Substitutions in a minibinder directed at a MarR family regulator

The target is a bacterial MarR family transcriptional regulator.

Target sequence: MSDEISAGGKTPAPKAGGAPDYDEERLARLIRLAARSFNRSLQMRLTSEGVTFGQWIFLRILWKSDGLSQRELAERANLTEPTTHTALLRMEEQGFIARRNVGDNKRRVHAFLTERGWELRDVLEPMAVESNDIAVKGLSEVEVKVLRHGLTTIIRNLEQDEKDGAARGLRVPPTRSLAKI

Starting minibinder sequence: SFRLTPAEYREIMRLIEQLQEEFRAAAARAKTASGEERAALEARMNKLQNDLYILLTDNGIDQKPYSEILDYD

Co-folded model of the target and the binder:
């Protein structure tokens, strides 16, 4: 359970019935909550097909570029090789991929989608689309376009802020709770 | 359906514990490191956070005991 410091100091008294009051949340908080909800919505659907969120990440990479090595997969997923290895072994056991040598180097094992791994694209990609359609239910096409523009603007501004901070010697630190380890 | 055997569960937990230890070791070294070494240690720590998130989520393990490392509690 997160023990966040209380949000803004002008929060009204809690309402009976327990419904969240999102009108007073900062955009950063709303974005984090929305992202978590998107992930849970997708995970819920993936589970019905026996696929984990981590496997979904590797499947998406392989659907675009089949036959990648474990190292290449780990890099594109931004995960370590041991974590990637564990996922690939499970995916092979489940029949989503086959690991094979490429070229003369018997130590270079690459992951290739099986027929079932390719067929999963037709099943799983519509689930991701459905999650997004549900998420924007009640918004008009114009509202979705404005939202998309707003989010990309925020991303660009914050990427620039990070570059500006780095030029002044600032970096993205690890979590502040590390002092308590 | 997707399920872990007891042996698979133990192997996943061993990996999680190893990643936690690596994270703490990198954090300790970063306290006294500077320049490029500190930047590299901090980048490794962020990568280890991703690993922990995926391992915990994929295997249905309660994330709350790991919240301080995952930076989302």
């Amino acid at each position: 359970m997160s023990d966040e410091i209380s949000a803004g100091g002008k929060t009204p008294a809690p309402k009976a019935g327990g419904a969240p009051d999102y009108d007073e949340e900062r955009l950063a908080r709303l974005i984090r909550l929305a992202a978590r909800s998107f992930n849970r919505s997708l995970q819920m659907r993936l589970t019905s097909e026996g696929v984990t969120f981590g496997q979904w990440i590797f499947l998406r990479i392989l659907w675009k570029s089949d036959g990648l090595s474990q190292r290449e997969l780990a890099e594109r997923a931004n995960l370590t090789e041991p974590t990637t290895h564990t996922a690939l072994l499970r995916m092979e056991e489940q029949g989503f991929i086959a690991r094979r040598n490429v070229g003369d180097n018997k130590r270079r094992v690459h992951a290739f989608l099986t027929e079932r791994g390719w067929e999963l694209r037709d099943v799983l990609e519509p689930m991701a689309v459905e999650s997004n359609d549900i998420a924007v239910k009640g918004l008009s096409e114009v509202e979705v376009k404005v939202l998309r523009h707003g989010l990309t603007t925020i991303i660009r501004n914050l990427e620039q802020d990070e570059k500006d901070g780095a030029a002044r010697g600032l970096r993205v630190p690890p979590t502040r709770s590390l002092a308590k380890i | 359906s997707f399920r872990l055997t007891p042996a698979e569960y133990r192997e996943i937990m061993r990996l999680i514990e190893q990643l936690q230890e690596e994270f703490r070791a990198a954090a300790a070294r970063a306290k006294t490191a500077s320049g490029e070494e500190r930047a590299a240690l901090e980048a490794r720590m962020n990568k280890l956070q991703n690993d922990l998130y995926i391992l915990l989520t994929d295997n249905g393990i309660d994330q709350k005991p790991y919240s301080e490392i995952l930076d989302y509690d």

All structures and binding outcomes described here are predictions drawn from computer models of the two proteins together, not measurements.

The first mutant changes R to M at position 3 and is predicted to bind better than the starting design. In this N-terminal loop, the backbone of R3 forms a hydrogen bond with the target's R90, whereas M3 has no stable partner. The binder repositions, its N59 now bonding to R90 and its M45 leaving the target's P174. Removing a positive charge near an arginine may help, although the benefit could also come from the new placement. M3 is retained in the parent sequence, the best design so far, on which each new mutant is built.

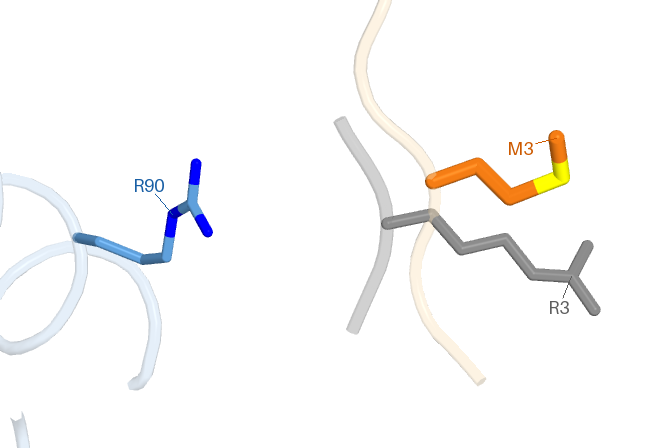
R to M at binder position 3 beside the target's R90, with the old side chain in gray, the new one in orange and target residues in blue. These views use one predicted model apiece and draw its polar contacts as dashes; a bond that most other predictions lack is treated as absent in the text.

Substituting D to S at position 51, in helix 2, is predicted to be beneficial. D51 lies against the target's L79, T80 and T83, hydrogen bonding to both threonines and to the backbone of T80. Serine keeps only the backbone bond and the packing against T83, while the binder shifts and its L15 settles onto the target's P82. A small, uncharged residue may fit this close approach more easily than a carboxylate, which is costly to remove from water. S51 joins the parent sequence.

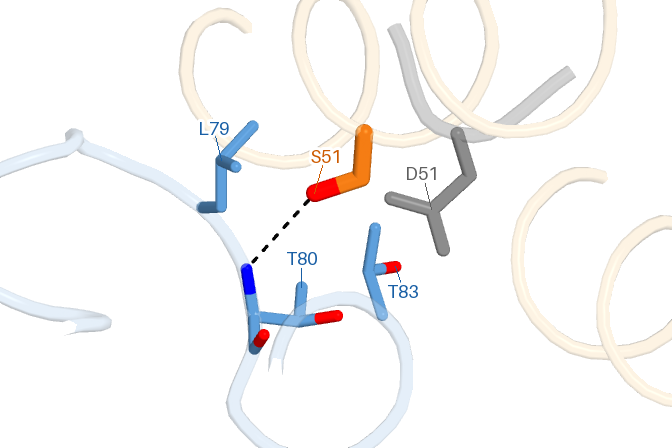
D to S at binder position 51, with the target's L79, T80 and T83.

Changing F to H at position 23, in helix 1, is predicted to be neutral. The phenyl ring rests on the target's P174, but the more polar histidine finds no lasting contact, and the binder's F2 also parts from the target's R90. Neither interaction appears to contribute much, and the parent sequence keeps F23.

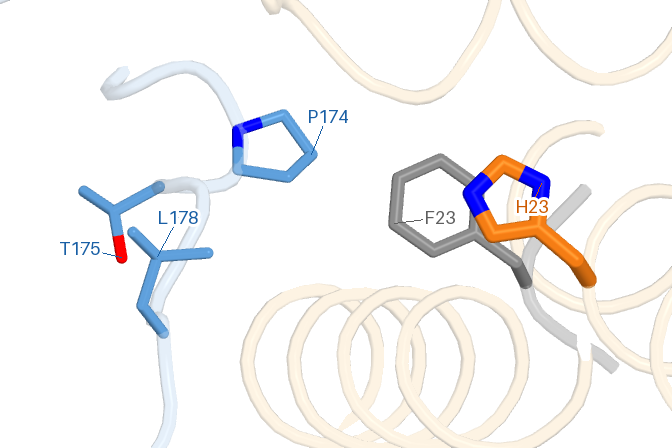
F to H at binder position 23, with the target's P174, T175 and L178.

With I to Y at position 54, the design is expected to be a weaker binder. I54, in helix 2, sits against the target's F53, G54 and L79. Tyrosine still meets G54 and L79 and extends to the target's F58, T83 and A87, but it gives up F53. This largely nonpolar patch probably suits a compact, branched side chain better than a long ring tipped with a hydroxyl. I54 stays.

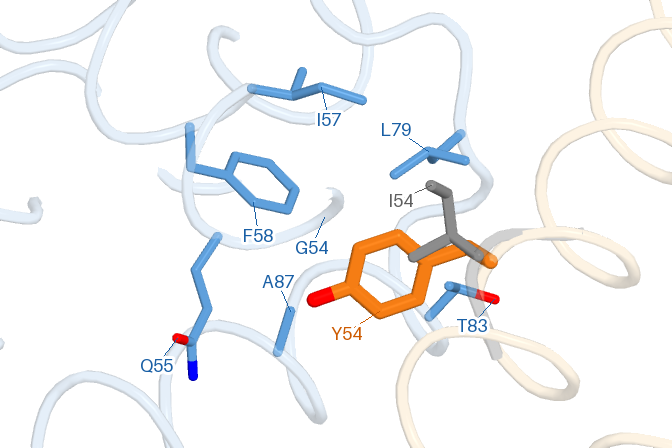
I to Y at binder position 54, with target residues including G54, F58, L79, T83 and A87.

The substitution of F to L at position 2 leaves predicted binding essentially unchanged. F2, in the N-terminal loop, lies against the target's R90, which the smaller leucine only grazes. Elsewhere the binder's R38 comes to rest on the target's G169. An aromatic ring seems dispensable here, but leucine offers no advantage and is not adopted.

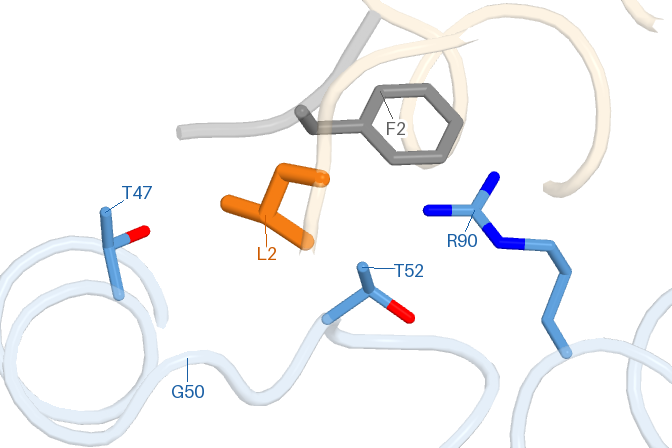
F to L at binder position 2, with the target's T47, G50, T52 and R90.

The mutant carrying E to Q at position 42 is predicted to bind far better. This helix 2 glutamate formed a salt bridge with the target's R171 in the starting design, but in the parent sequence it merely brushes the target's V172, and glutamine makes no persistent contact. The binder moves, its R38 leaving R171 and its Y53 gaining a hydrogen bond to the target's N39. The local contacts do not explain so large an effect; removing the charge may favor a placement in which Y53 engages. Q42 is carried forward.

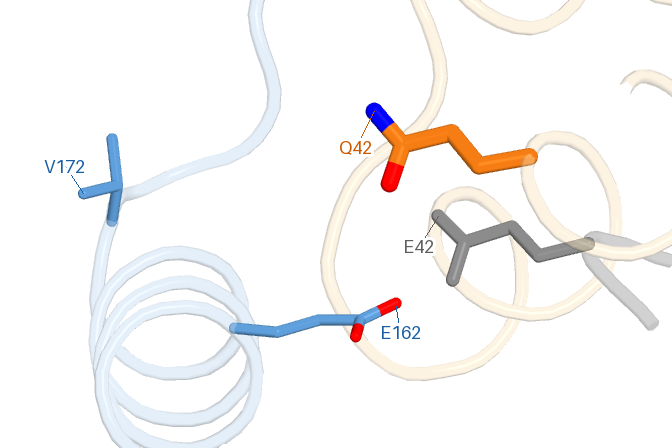
E to Q at binder position 42, with the target's E162 and V172.

Exchanging K to D at position 31, in helix 1, is predicted to be deleterious. The lysine has no regular partner on the target, whereas aspartate packs against the target's R171 and forms a salt bridge with it. In the altered complex the binder's D71 also pairs with the target's R29, but the Y53 bond to the target's N39 is lost. The new charge pairs may draw the binder away from a better arrangement, and K31 is kept.

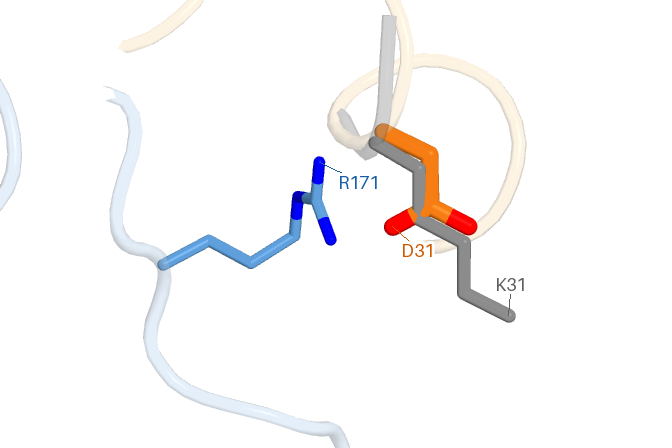
K to D at binder position 31 with the target's R171, the old binder being superimposed on the new pose.

A change of R to N at position 38, in helix 2, is inferior by the score. R38 no longer holds a stable contact in the parent sequence, and asparagine only skims the target's R171. The binder reorients so that its Q20, F23 and A27 meet the target's I181, L178 and P174, respectively, while Y53 loses its bond to the target's N39. Packing along the target's C-terminal tail apparently fails to compensate, and the substitution is discarded.

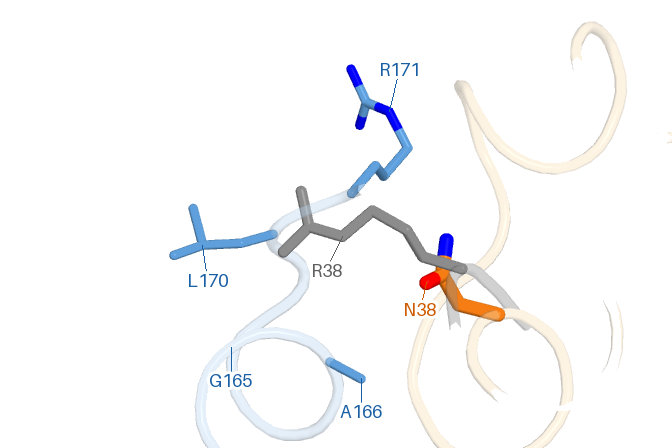
R to N at binder position 38, with the target's G165, A166, L170 and R171.

For L to Q at position 48, the prediction is neutral. Both side chains make only glancing contact with the target's T80 from helix 2. A shift in the complex lets the binder's S51 add a hydrogen bond to T80, without evident benefit. The position seems to tolerate either a polar or a nonpolar residue, and L48 remains.

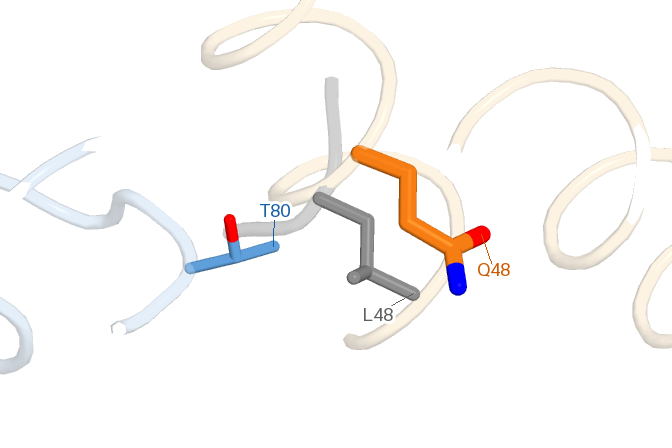
L to Q at binder position 48, with the target's T80.

The mutant with L to F at position 19, in helix 1, is expected to bind about as well as the parent sequence. Leucine lightly touches the target's T80 and T83, and the larger phenylalanine lies more fully against T80. As the binder adjusts, Y53 trades its hydrogen bond to the target's N39 for packing against the same residue. These changes may offset one another, and L19 is left in place.

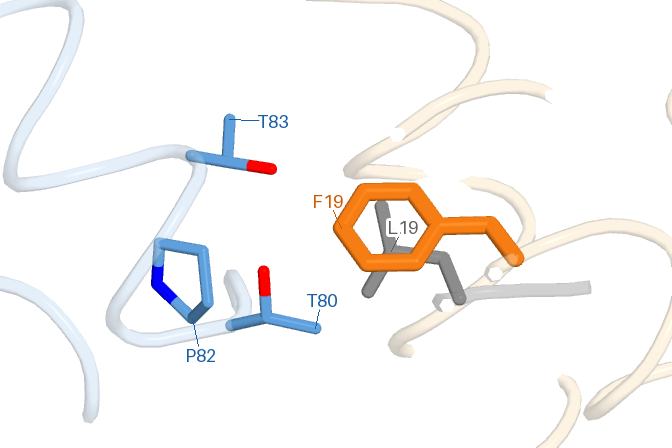
L to F at binder position 19, with the target's T80, P82 and T83.

Substituting Y to E at position 53 is predicted to weaken binding. From helix 2, the tyrosine hydrogen bonds to the target's N39 and Q43 and packs against the target's F53. Glutamate loses all of these and, in a displaced complex, forms a salt bridge with the target's R176. The site appears to need the combination of an aromatic surface and a hydroxyl that can reach the two amides. Y53 is preserved.

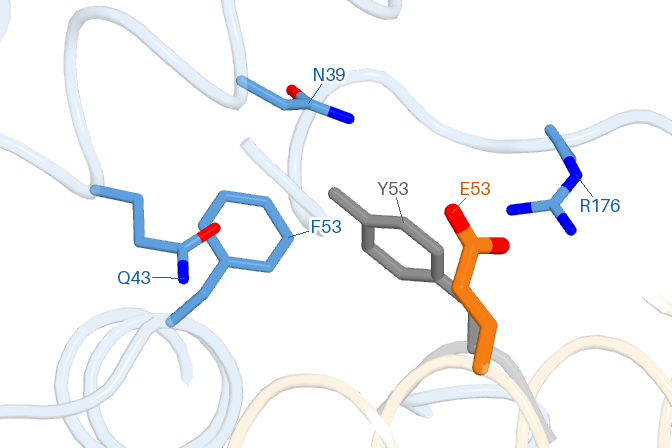
Y to E at binder position 53, with the target's N39, Q43, F53 and R176.

A substitution of S to D at position 34 makes no appreciable difference to the prediction. Neither residue engages the target from this loop between helices 1 and 2, so the added charge presumably faces solvent. The parent sequence is unchanged.

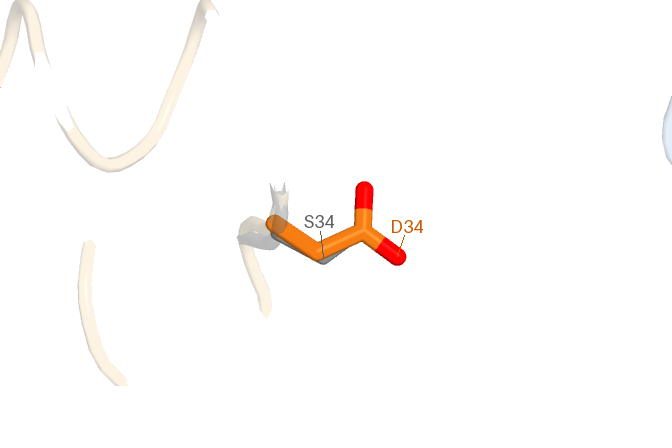
S to D at binder position 34, with the old binder superimposed on the new pose and no target residue near enough to draw.

Changing S to N at position 51 is predicted to be strongly deleterious. Asparagine keeps serine's bond to the backbone of the target's T80 and restores the other contacts that aspartate made with L79, T80 and T83. However, the binder is displaced, breaking the bonds from its N50 to the backbone of the target's N78 and from its Y53 to the target's N39. Since aspartate and its uncharged counterpart both fare worse than serine, size is a likelier explanation than charge alone. S51 is retained.

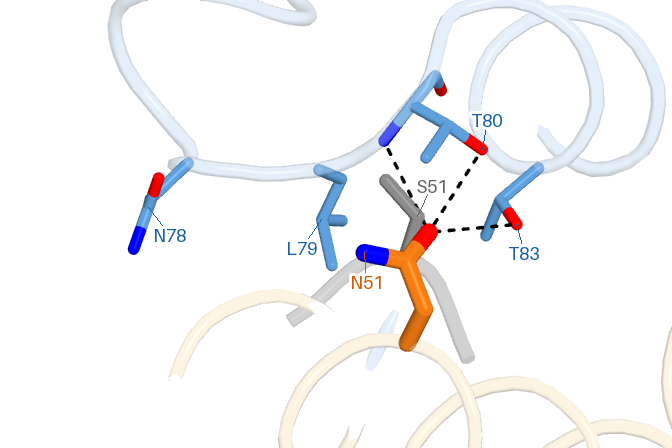
S to N at binder position 51, with the target's N78, L79, T80 and T83.

The mutant bearing L to Q at position 19 is predicted to bind worse. Where leucine makes only light contact, glutamine hydrogen bonds to the target's T80 and T83 and packs against T80. The binder shifts, bringing its A27, R38 and Q42 against the target's P174, R171 and V172, and Y53 releases the target's N39. Given that phenylalanine is tolerated, this position seems to prefer a nonpolar side chain, perhaps because satisfying an amide requires a less favorable placement. L19 stays.

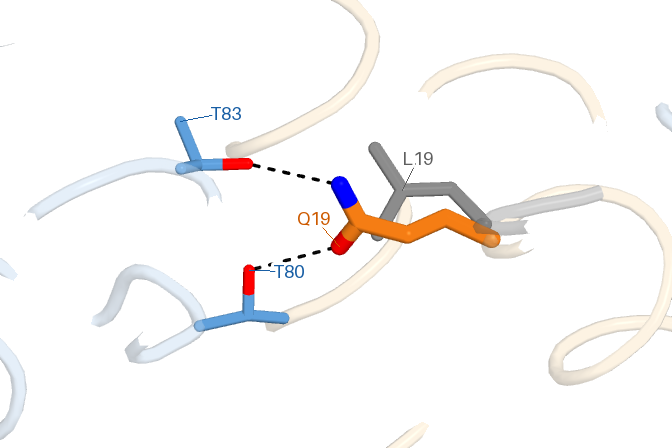
L to Q at binder position 19 with the target's T80 and T83, the old binder being superimposed on the new pose.

Replacement of E to Q at position 36, in helix 2, is expected to be neutral. The glutamate has no consistent partner, while glutamine rests on the target's L170 as the binder moves. This peripheral contact seems to add little, and the substitution is not carried forward.

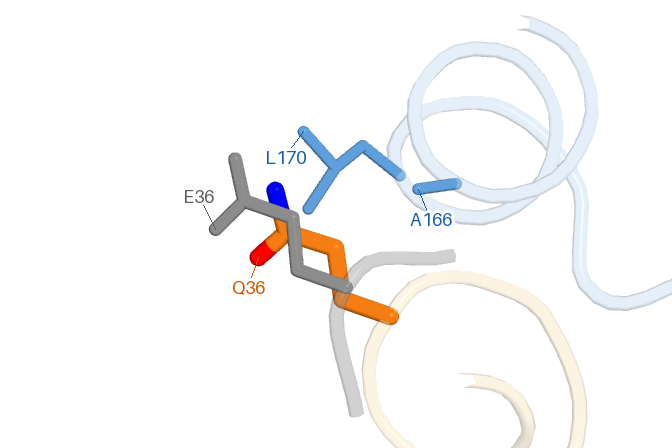
E to Q at binder position 36, with the target's A166 and L170.

With D to Y at position 58, the mutant is expected to be a weaker binder. D58, in helix 2, packs against the target's T52 and hydrogen bonds both to it and to the backbone of G54. Tyrosine lies against T52 and the target's R90 but makes neither bond. In the rearranged complex, the binder's F2 meets the target's G50 and its M3 backbone and E8 engage R90, while Y53 loses the target's N39. A short carboxylate is well suited to accepting hydrogen bonds at the start of a target helix, a role the bulky ring probably cannot fill. D58 is kept.

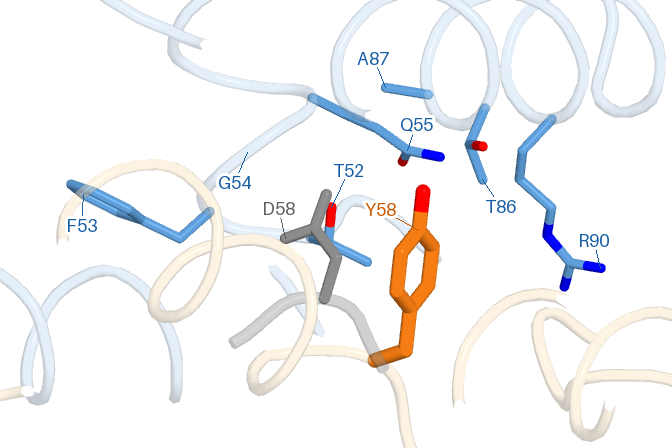
D to Y at binder position 58, with target residues including T52, G54 and R90.

The best design overall combines R to M at position 3, D to S at position 51 and E to Q at position 42. It is predicted to bind far better than the starting design, and its interface is modeled with confidence.

Final minibinder sequence: SFMLTPAEYREIMRLIEQLQEEFRAAAARAKTASGEERAALQARMNKLQNSLYILLTDNGIDQKPYSEILDYD

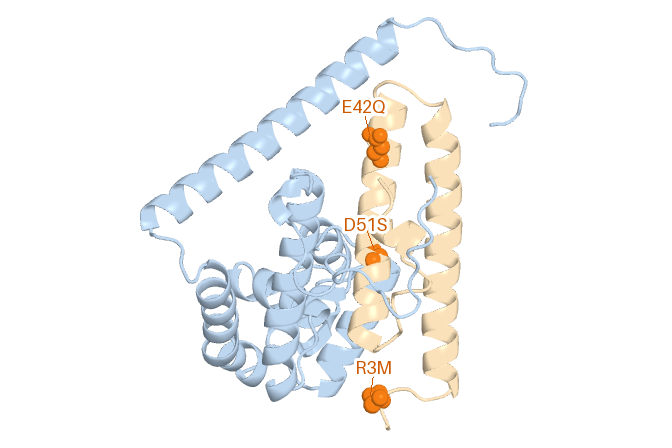
The final complex, with the target in pale blue, the binder in pale orange and the side chains that differ from the start as orange spheres.

For this target, the predictions favor an interface carried by binder helix 2. They favor a small polar residue at position 51 against the target's T80 and T83, tyrosine at 53 to reach N39, Q43 and F53, a compact aliphatic residue at 54 against F53, G54 and L79, and aspartate at 58 to bond with T52 and the G54 backbone. The binder's K47, N50 and L55 add contacts along the target's N78 to T83 segment, and its D71 and D73 pair with the target's R36 and R32, although none of these positions was varied. Around this core, the models prefer methionine to arginine at position 3, glutamine to glutamate at 42, and a nonpolar residue at 19. They disfavor larger side chains at 51, 54 and 58, and contacts with the target's C-terminal tail that come at the expense of the bond between Y53 and the target's N39.